# Reshaping a minibinder against the phosphatase CDC14B

The starting design was an 80-residue helical minibinder: DDGAKKYIKKMIKKMLKKLVKKAKRSGKKRAKRLIRVFKLLFRIIFYDDDELRRHFDRLLDDLEDEIDADFDDDDDDDDD

Its target was a segment of the dual specificity protein phosphatase CDC14B-like isoform X1: MSREGSGTPLLAEVIQDRLCFAILYSRPKSAPHEHYFSIDNELEYENFYADFGPLNLAMVYRYCCKINKKLKSITMLRKKIIHFTGSDQRKQANAAFLVGCYMVSTELVS

Backbone model:
């Protein structure tokens, strides 16, 4: 269920009904069937300038583990998991990159 | 601002090419799924910037064409 007409939610469903990526310019509102999280604090390292160095690899691994934990969590089984980020375009690009890495890694495992 | 966009274009292209190369090792299906995911993500990231949005749409289409060319061996001749 998206909020259309307000002009606010920039949201992409990455895994239907399970995982979304969103850009929010304000704090997300609580919703009973939605779990919001952000990694913007982790992106404050200047990893944007590092290619696929060791730090970027560690972030990829941690991100994938975090997503898997949330998707398997008993308290979140009925919730849509929403990874959100703010207005910083550098953090947006890095967050999108991590989402892409997650999608590739899950395909590789199966 | 033109300098910043040029930098973003180069850097994201470099990252995408590396990630697509990795996905190709897992097969055509996974590589094309990665393209679709990035089309969705870039639509919202570059929502306000037609130039960057069109630029990355074109780049993703080109990468998809490369994937198709790499795997759509019309006549990969496996004689028995």
């Amino acid at each position: 269920m998206s909020r259309e007409g307000s002009g606010t939610p920039l949201l992409a469903e990455v895994i239907q009904d399970r995982l979304c990526f969103a850009i929010l310019y304000s704090r997300p509102k609580s919703a009973p069937h939605e779990h919001y999280f952000s990694i913007d604090n982790e992106l404050e390292y200047e990893n944007f300038y590092a290619d696929f160095g060791p730090l970027n690899l560690a972030m990829v691994y941690r991100y994938c583990c975090k997503i898997n934990k949330k998707l398997k969590s008993i308290t979140m089984l009925r919730k849509k998991i929403i990874h959100f980020t703010g207005s910083d375009q550098r953090k947006q690009a890095n967050a999108a990159f991590l989402v892409g890495c997650y999608m590739v890694s899950t395909e590789l495992v199966s | 601002d033109d300098g910043a966009k040029k930098y973003i274009k180069k850097m994201i292209k470099k990252m995408l090419k590396k990630l697509v190369k990795k996905a190709k090792r897992s097969g055509k299906k996974r590589a094309k799924r990665l393209i679709r995911v990035f089309k969705l993500l870039f639509r919202i990231i570059f929502y306000d910037d037609d130039e960057l949005r069109r630029h990355f749409d074109r780049l993703l289409d080109d990468l998809e064409d490369e994937i198709d060319a790499d795997f759509d061996d019309d006549d990969d001749d496996d004689d028995d």

The binder rested its first two helices on a mostly hydrophobic surface. From helix 1, Met15 and Leu19 lay against target Phe97. From helix 2, Leu34 and Phe38 covered target Gly100, while Leu41, Ile44 and Ile45 gathered around target Phe21 on a strand. All structures here were predicted, and every verdict on binding was computed from their interfaces, not measured.

Each step put one or more mutations into the template, meaning the best binder so far.

Step 1. I8L, M15Q and L40S came together. Ile8 had grazed target Gln89, Met15 had rested on target Phe97, and Leu40 had brushed target Ala12 and Glu13. The result was a better predicted binder and became the template. Gln15 kept the Phe97 contact and hydrogen-bonded to the backbone of target Gly53, while Leu8 and Ser40 made only light contact. The pose shifted, bringing binder Met11, Ile12 and Phe42 onto target Gly53, Phe52 and Phe97, respectively. The hydrogen bond may have helped, but no mutation was tested alone.

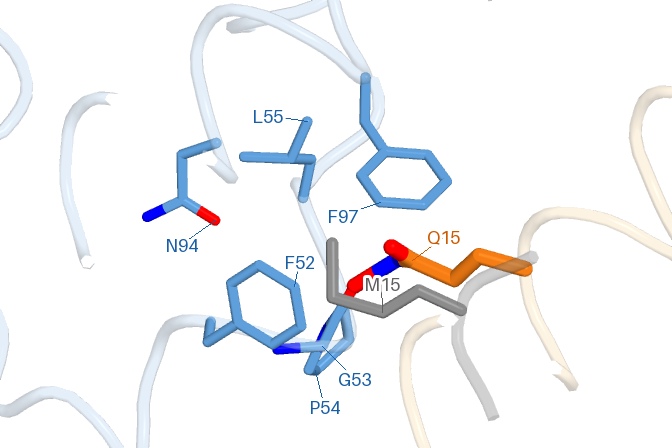
M15Q near target Gly53 and Phe97, with the old side chain gray, the new one orange and target residues blue. Only one of the repeated predictions is pictured each time, with dashes for its possible hydrogen bonds; the text goes by what most predictions agree on, which may be fewer bonds.

Step 2. L41I altered a leucine that touched target Phe21, Ala96 and Val99. Predicted binding improved, and the mutation was kept. Ile41 held on to Phe21 alone, binder Phe38 gained target Ala96, and binder Met11 left target Gly53. Branching closer to the backbone may have let helix 2 settle more comfortably.

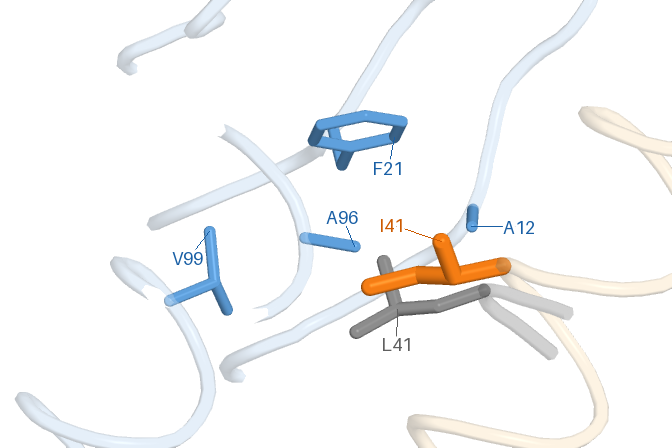
L41I among target Phe21, Ala96 and Val99.

Step 3. F38L removed a ring lying across target Ala96, Phe97 and Gly100. The variant was a comparable predicted binder, so the template stood. Leu38 only skimmed Ala96, but binder Ile12 reached target Ala93 and binder Ile41 reached target Ala96 and Val99, perhaps making up the loss.

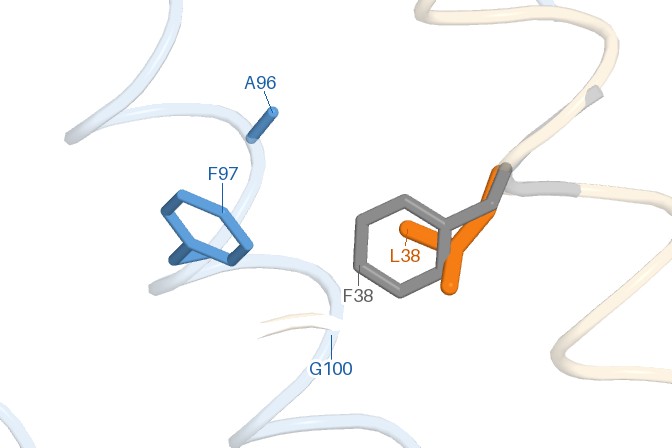
F38L beside target Ala96, Phe97 and Gly100.

Step 4. I44F enlarged a side chain nestled among target Leu10, Leu11, Phe21 and Ile23. This made a far poorer predicted binder and was discarded. The complex could not be modelled reliably, so it is only an inference that the ring was too bulky for the space.

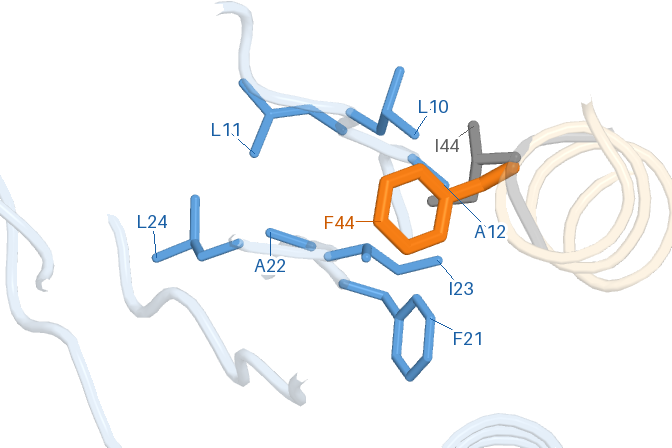
I44F laid onto the template's pose, near target Leu10, Leu11, Phe21 and Ile23.

Step 5. R33Q replaced an arginine that leaned on target Ser110. Predicted binding hardly moved, and the template was retained. Gln33 lay against target Met103 instead, suggesting an even trade and little need for a positive charge there.

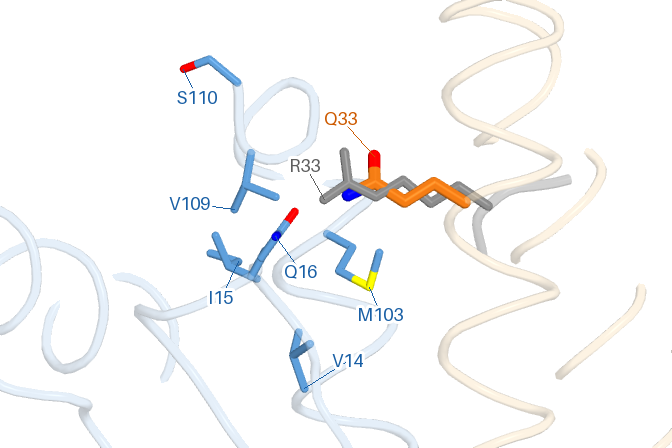
R33Q with target Met103, Val109 and Ser110.

Step 6. I41D put an acid where isoleucine had met target Phe21. A much poorer predicted binder resulted, and Ile41 stayed. No trustworthy pose emerged, but burying a charge against this nonpolar patch would probably mean stripping away its water with no partner to compensate.

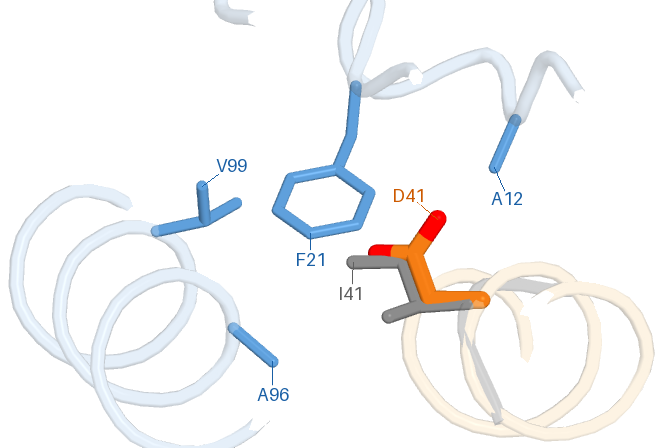
I41D overlaid on the template's pose, beside target Phe21, Ala96 and Val99.

Step 7. M11Y exchanged a helix 1 methionine that touched target Asp51. The design was a better predicted binder and took over as template. Tyr11 packed against target Phe52, Asn94 and Phe97 and hydrogen-bonded to Asn94, while binder Ile12 gained target Ala93. Tyrosine likely suited the site by offering a ring to the aromatic neighbors and a hydroxyl to the polar one.

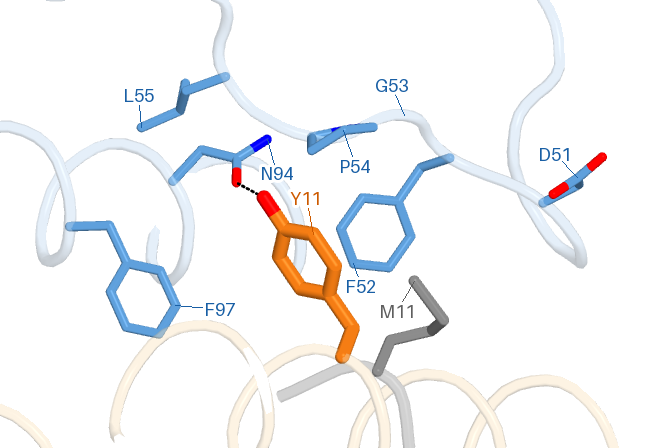
M11Y among target Asp51, Phe52, Asn94 and Phe97.

Step 8. I44V shortened the isoleucine contacting target Leu10, Leu11, Phe21 and Ile23. It was neither a better nor a poorer predicted binder, and was not adopted. Val44 kept Leu10 and Ile23 and traded the others for target Ala12, while binder Phe46 eased off target Gln89. The site apparently tolerated a smaller branched side chain.

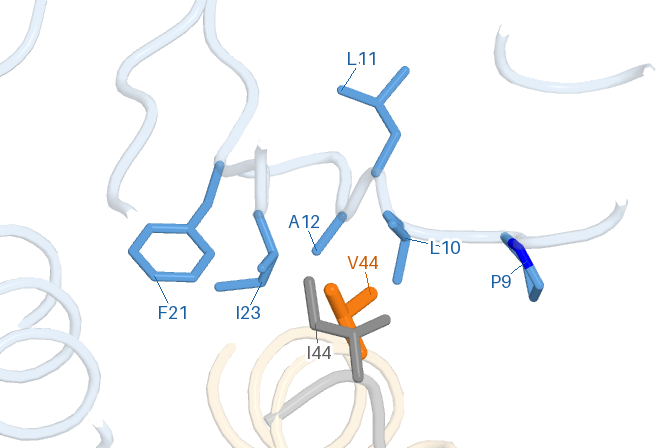
I44V near target Leu10, Ala12, Phe21 and Ile23.

Step 9. R36M and I45D were paired. Arg36 had no lasting target contact, whereas Ile45 sat against target Phe21, Ile23 and Gln92. Predicted binding fell sharply, and both were dropped. Met36 found no partner, Asp45 kept only Gln92, and binder Leu34 lost target Gly100 and Val104, despite some new packing elsewhere. A charge at the hydrophobic strand was the likelier culprit, though the mutations were not separated.

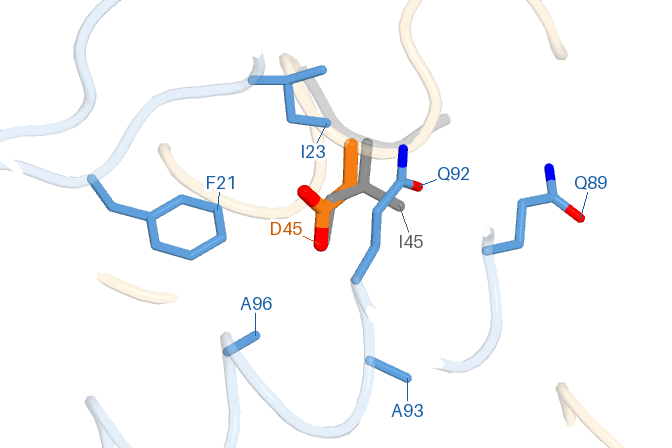
I45D beside target Phe21, Ile23 and Gln92.

Step 10. K29R and R33L changed a lysine with no regular target partner and an arginine that, in this template, hydrogen-bonded to the backbone of target Val14. Together they gave a better predicted binder and were carried forward. Leu33 settled on target Met103 and Val109, Arg29 brushed target Ser110, and binder Arg30 gained packing and a backbone hydrogen bond at target Val104. A snugger fit at this end may explain the gain, which belonged to the pair.

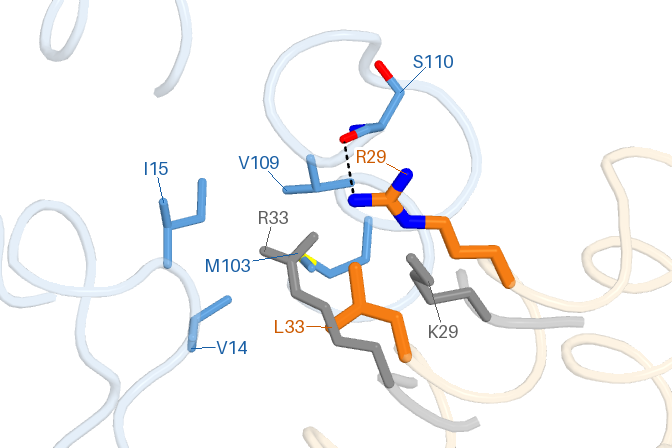
R33L and K29R near target Val14, Met103, Val109 and Ser110.

Step 11. F46L replaced a ring that only grazed target Gln89. The variant was a far poorer predicted binder and was set aside. Leu46 grazed the same residue, and binder Arg30 lost its packing on target Val104. These contacts did not explain so large a drop; the ring may have supported the binder's own fold.

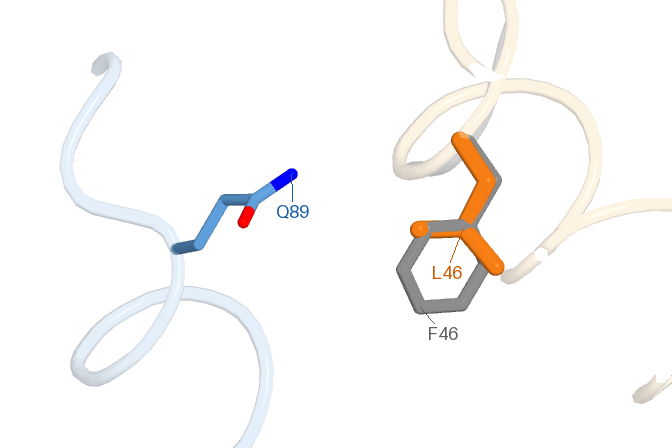
F46L next to target Gln89.

Step 12. S26K lengthened a helix 1 residue in light contact with target Val104. This yielded a better predicted binder, the new template. Lys26 lightly touched target Val104 and Glu107, and binder Arg30 moved its packing from Val104 to target Val109. Attraction between lysine and glutamate was a plausible contributor.

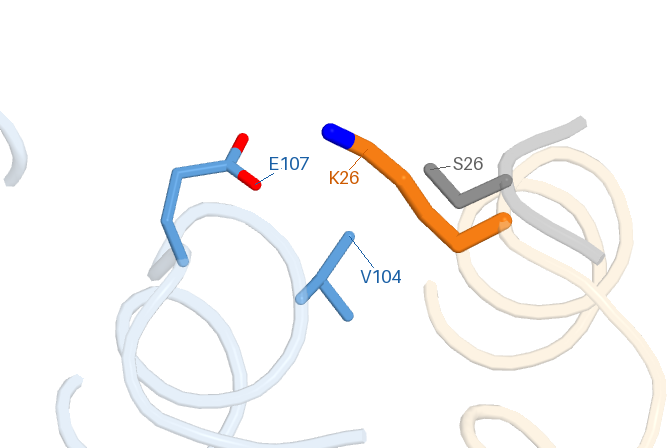
S26K with target Val104 and Glu107.

Step 13. K22A and E64D trimmed a lysine that skimmed target Val104 and a helix 3 glutamate with no stable target contact. Predicted binding was essentially unchanged, and neither was kept. Ala22 still skimmed Val104 and Asp64 remained unengaged, so both positions seemed peripheral.

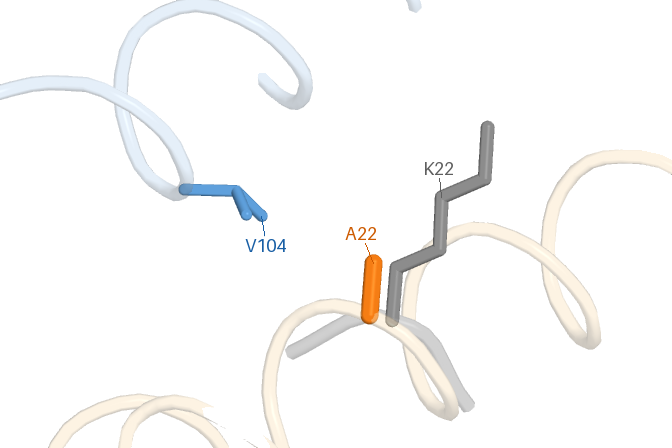
K22A beside target Val104.

Step 14. L33R and Y47K were tried jointly. Leu33 had rested on target Met103 and Val109, while Tyr47 by then had no consistent target contact. The outcome was a similar predicted binder, leaving the template in place. Arg33 kept both partners, probably through its hydrocarbon stem, and Lys47 brushed target Leu10. Added packing by binder Leu34, Val37 and Ser40 brought no evident benefit.

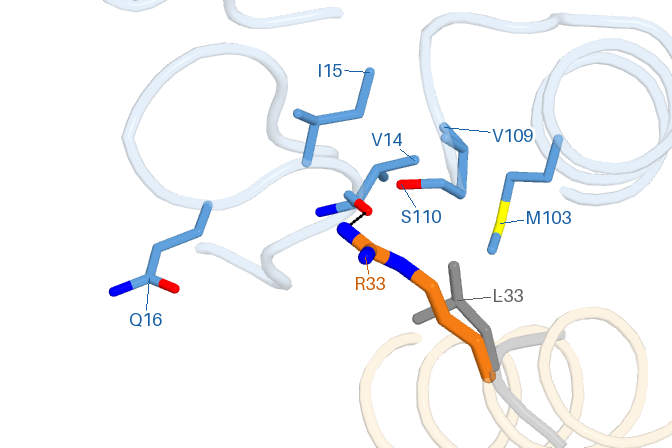
L33R near target Val14, Met103 and Val109.

Step 15. F42Y, E51D and D70Y altered residues with no persistent target contact in this template, the latter two on helix 3. The trio made a poorer predicted binder and was rejected. Tyr42 just reached target Ala96, while binder Ile12, Leu16 and Phe38 all lost target Phe97. The added hydroxyl may have disturbed nearby packing, although the helix 3 mutations could also have been responsible.

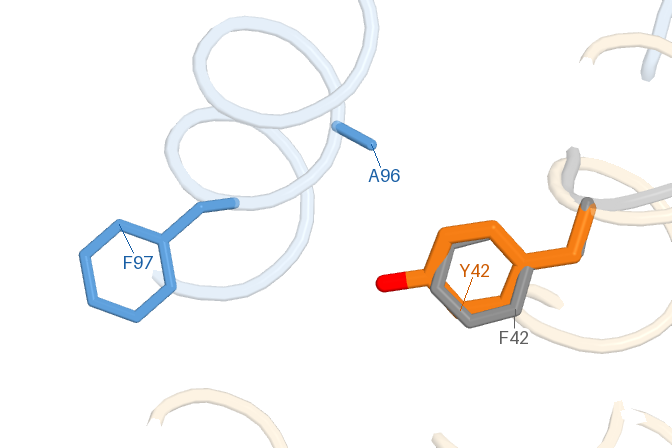
F42Y beside target Ala96 and Phe97.

Step 16. L33R, alone this time, replaced the leucine lying on target Met103 and Val109. Predicted binding stayed about level, and the template kept Leu33. Arg33 touched Met103 and hydrogen-bonded to the backbone of target Ser110, while binder Arg30 lost target Val109. Either side chain seemed to serve, which cautioned against crediting leucine alone for step 10.

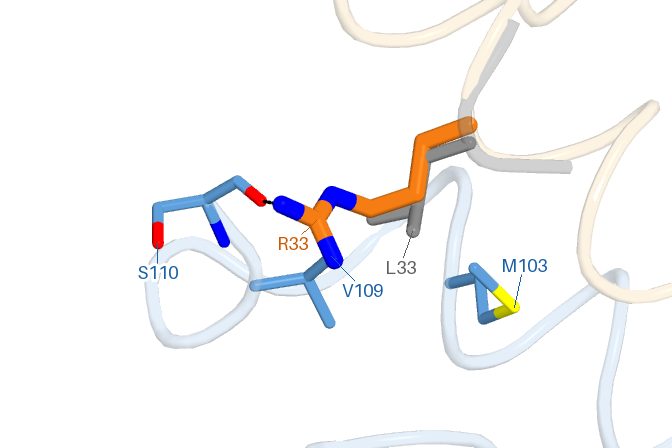
L33R with target Met103, Val109 and Ser110.

The best design was the template from step 12, carrying I8L, M11Y, M15Q, S26K, K29R, R33L, L40S and L41I. It was a far better predicted binder than the start, with a confidently modelled interface.

Its sequence was: DDGAKKYLKKYIKKQLKKLVKKAKRKGKRRAKLLIRVFKSIFRIIFYDDDELRRHFDRLLDDLEDEIDADFDDDDDDDDD

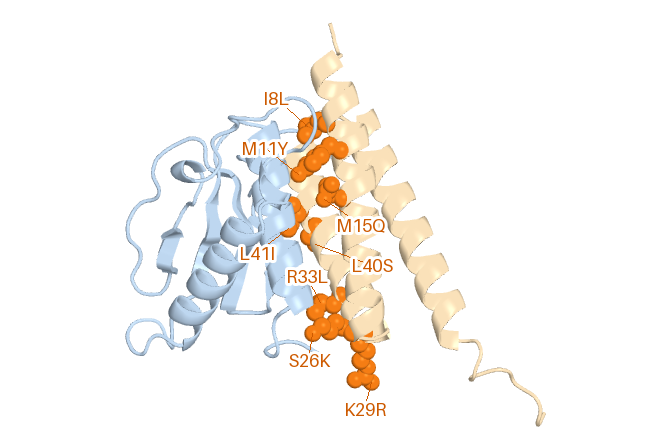
The final complex, with the target pale blue, the binder pale orange and side chains that differ from the start as orange spheres.

The predictions favored broad hydrophobic coverage edged with hydrogen bonds. Binder Tyr11, Ile12, Gln15, Leu16 and Phe38 surrounded target Phe97, with position 11 best served by a tyrosine that also reached target Phe52 and Asn94. Binder Leu19 and Leu34 covered target Gly100 and Val104. Around target Phe21 and Ile23, branched aliphatic side chains were favored at binder positions 41, 44 and 45: isoleucine beat leucine at 41, and valine was tolerated at 44. At the rim, binder Arg30 hydrogen-bonded to the backbone of target Met103, Val104 and Thr106, and lysine was preferred to serine at binder position 26. Positions 33 and 38 accepted the alternatives tried.

The predictions argued against aspartate at binder position 41 and probably 45, a bulky ring at 44, and changes that loosened the packing around target Phe97. They also favored keeping binder Phe46, a reminder that a residue making little contact with the target may still be costly to replace.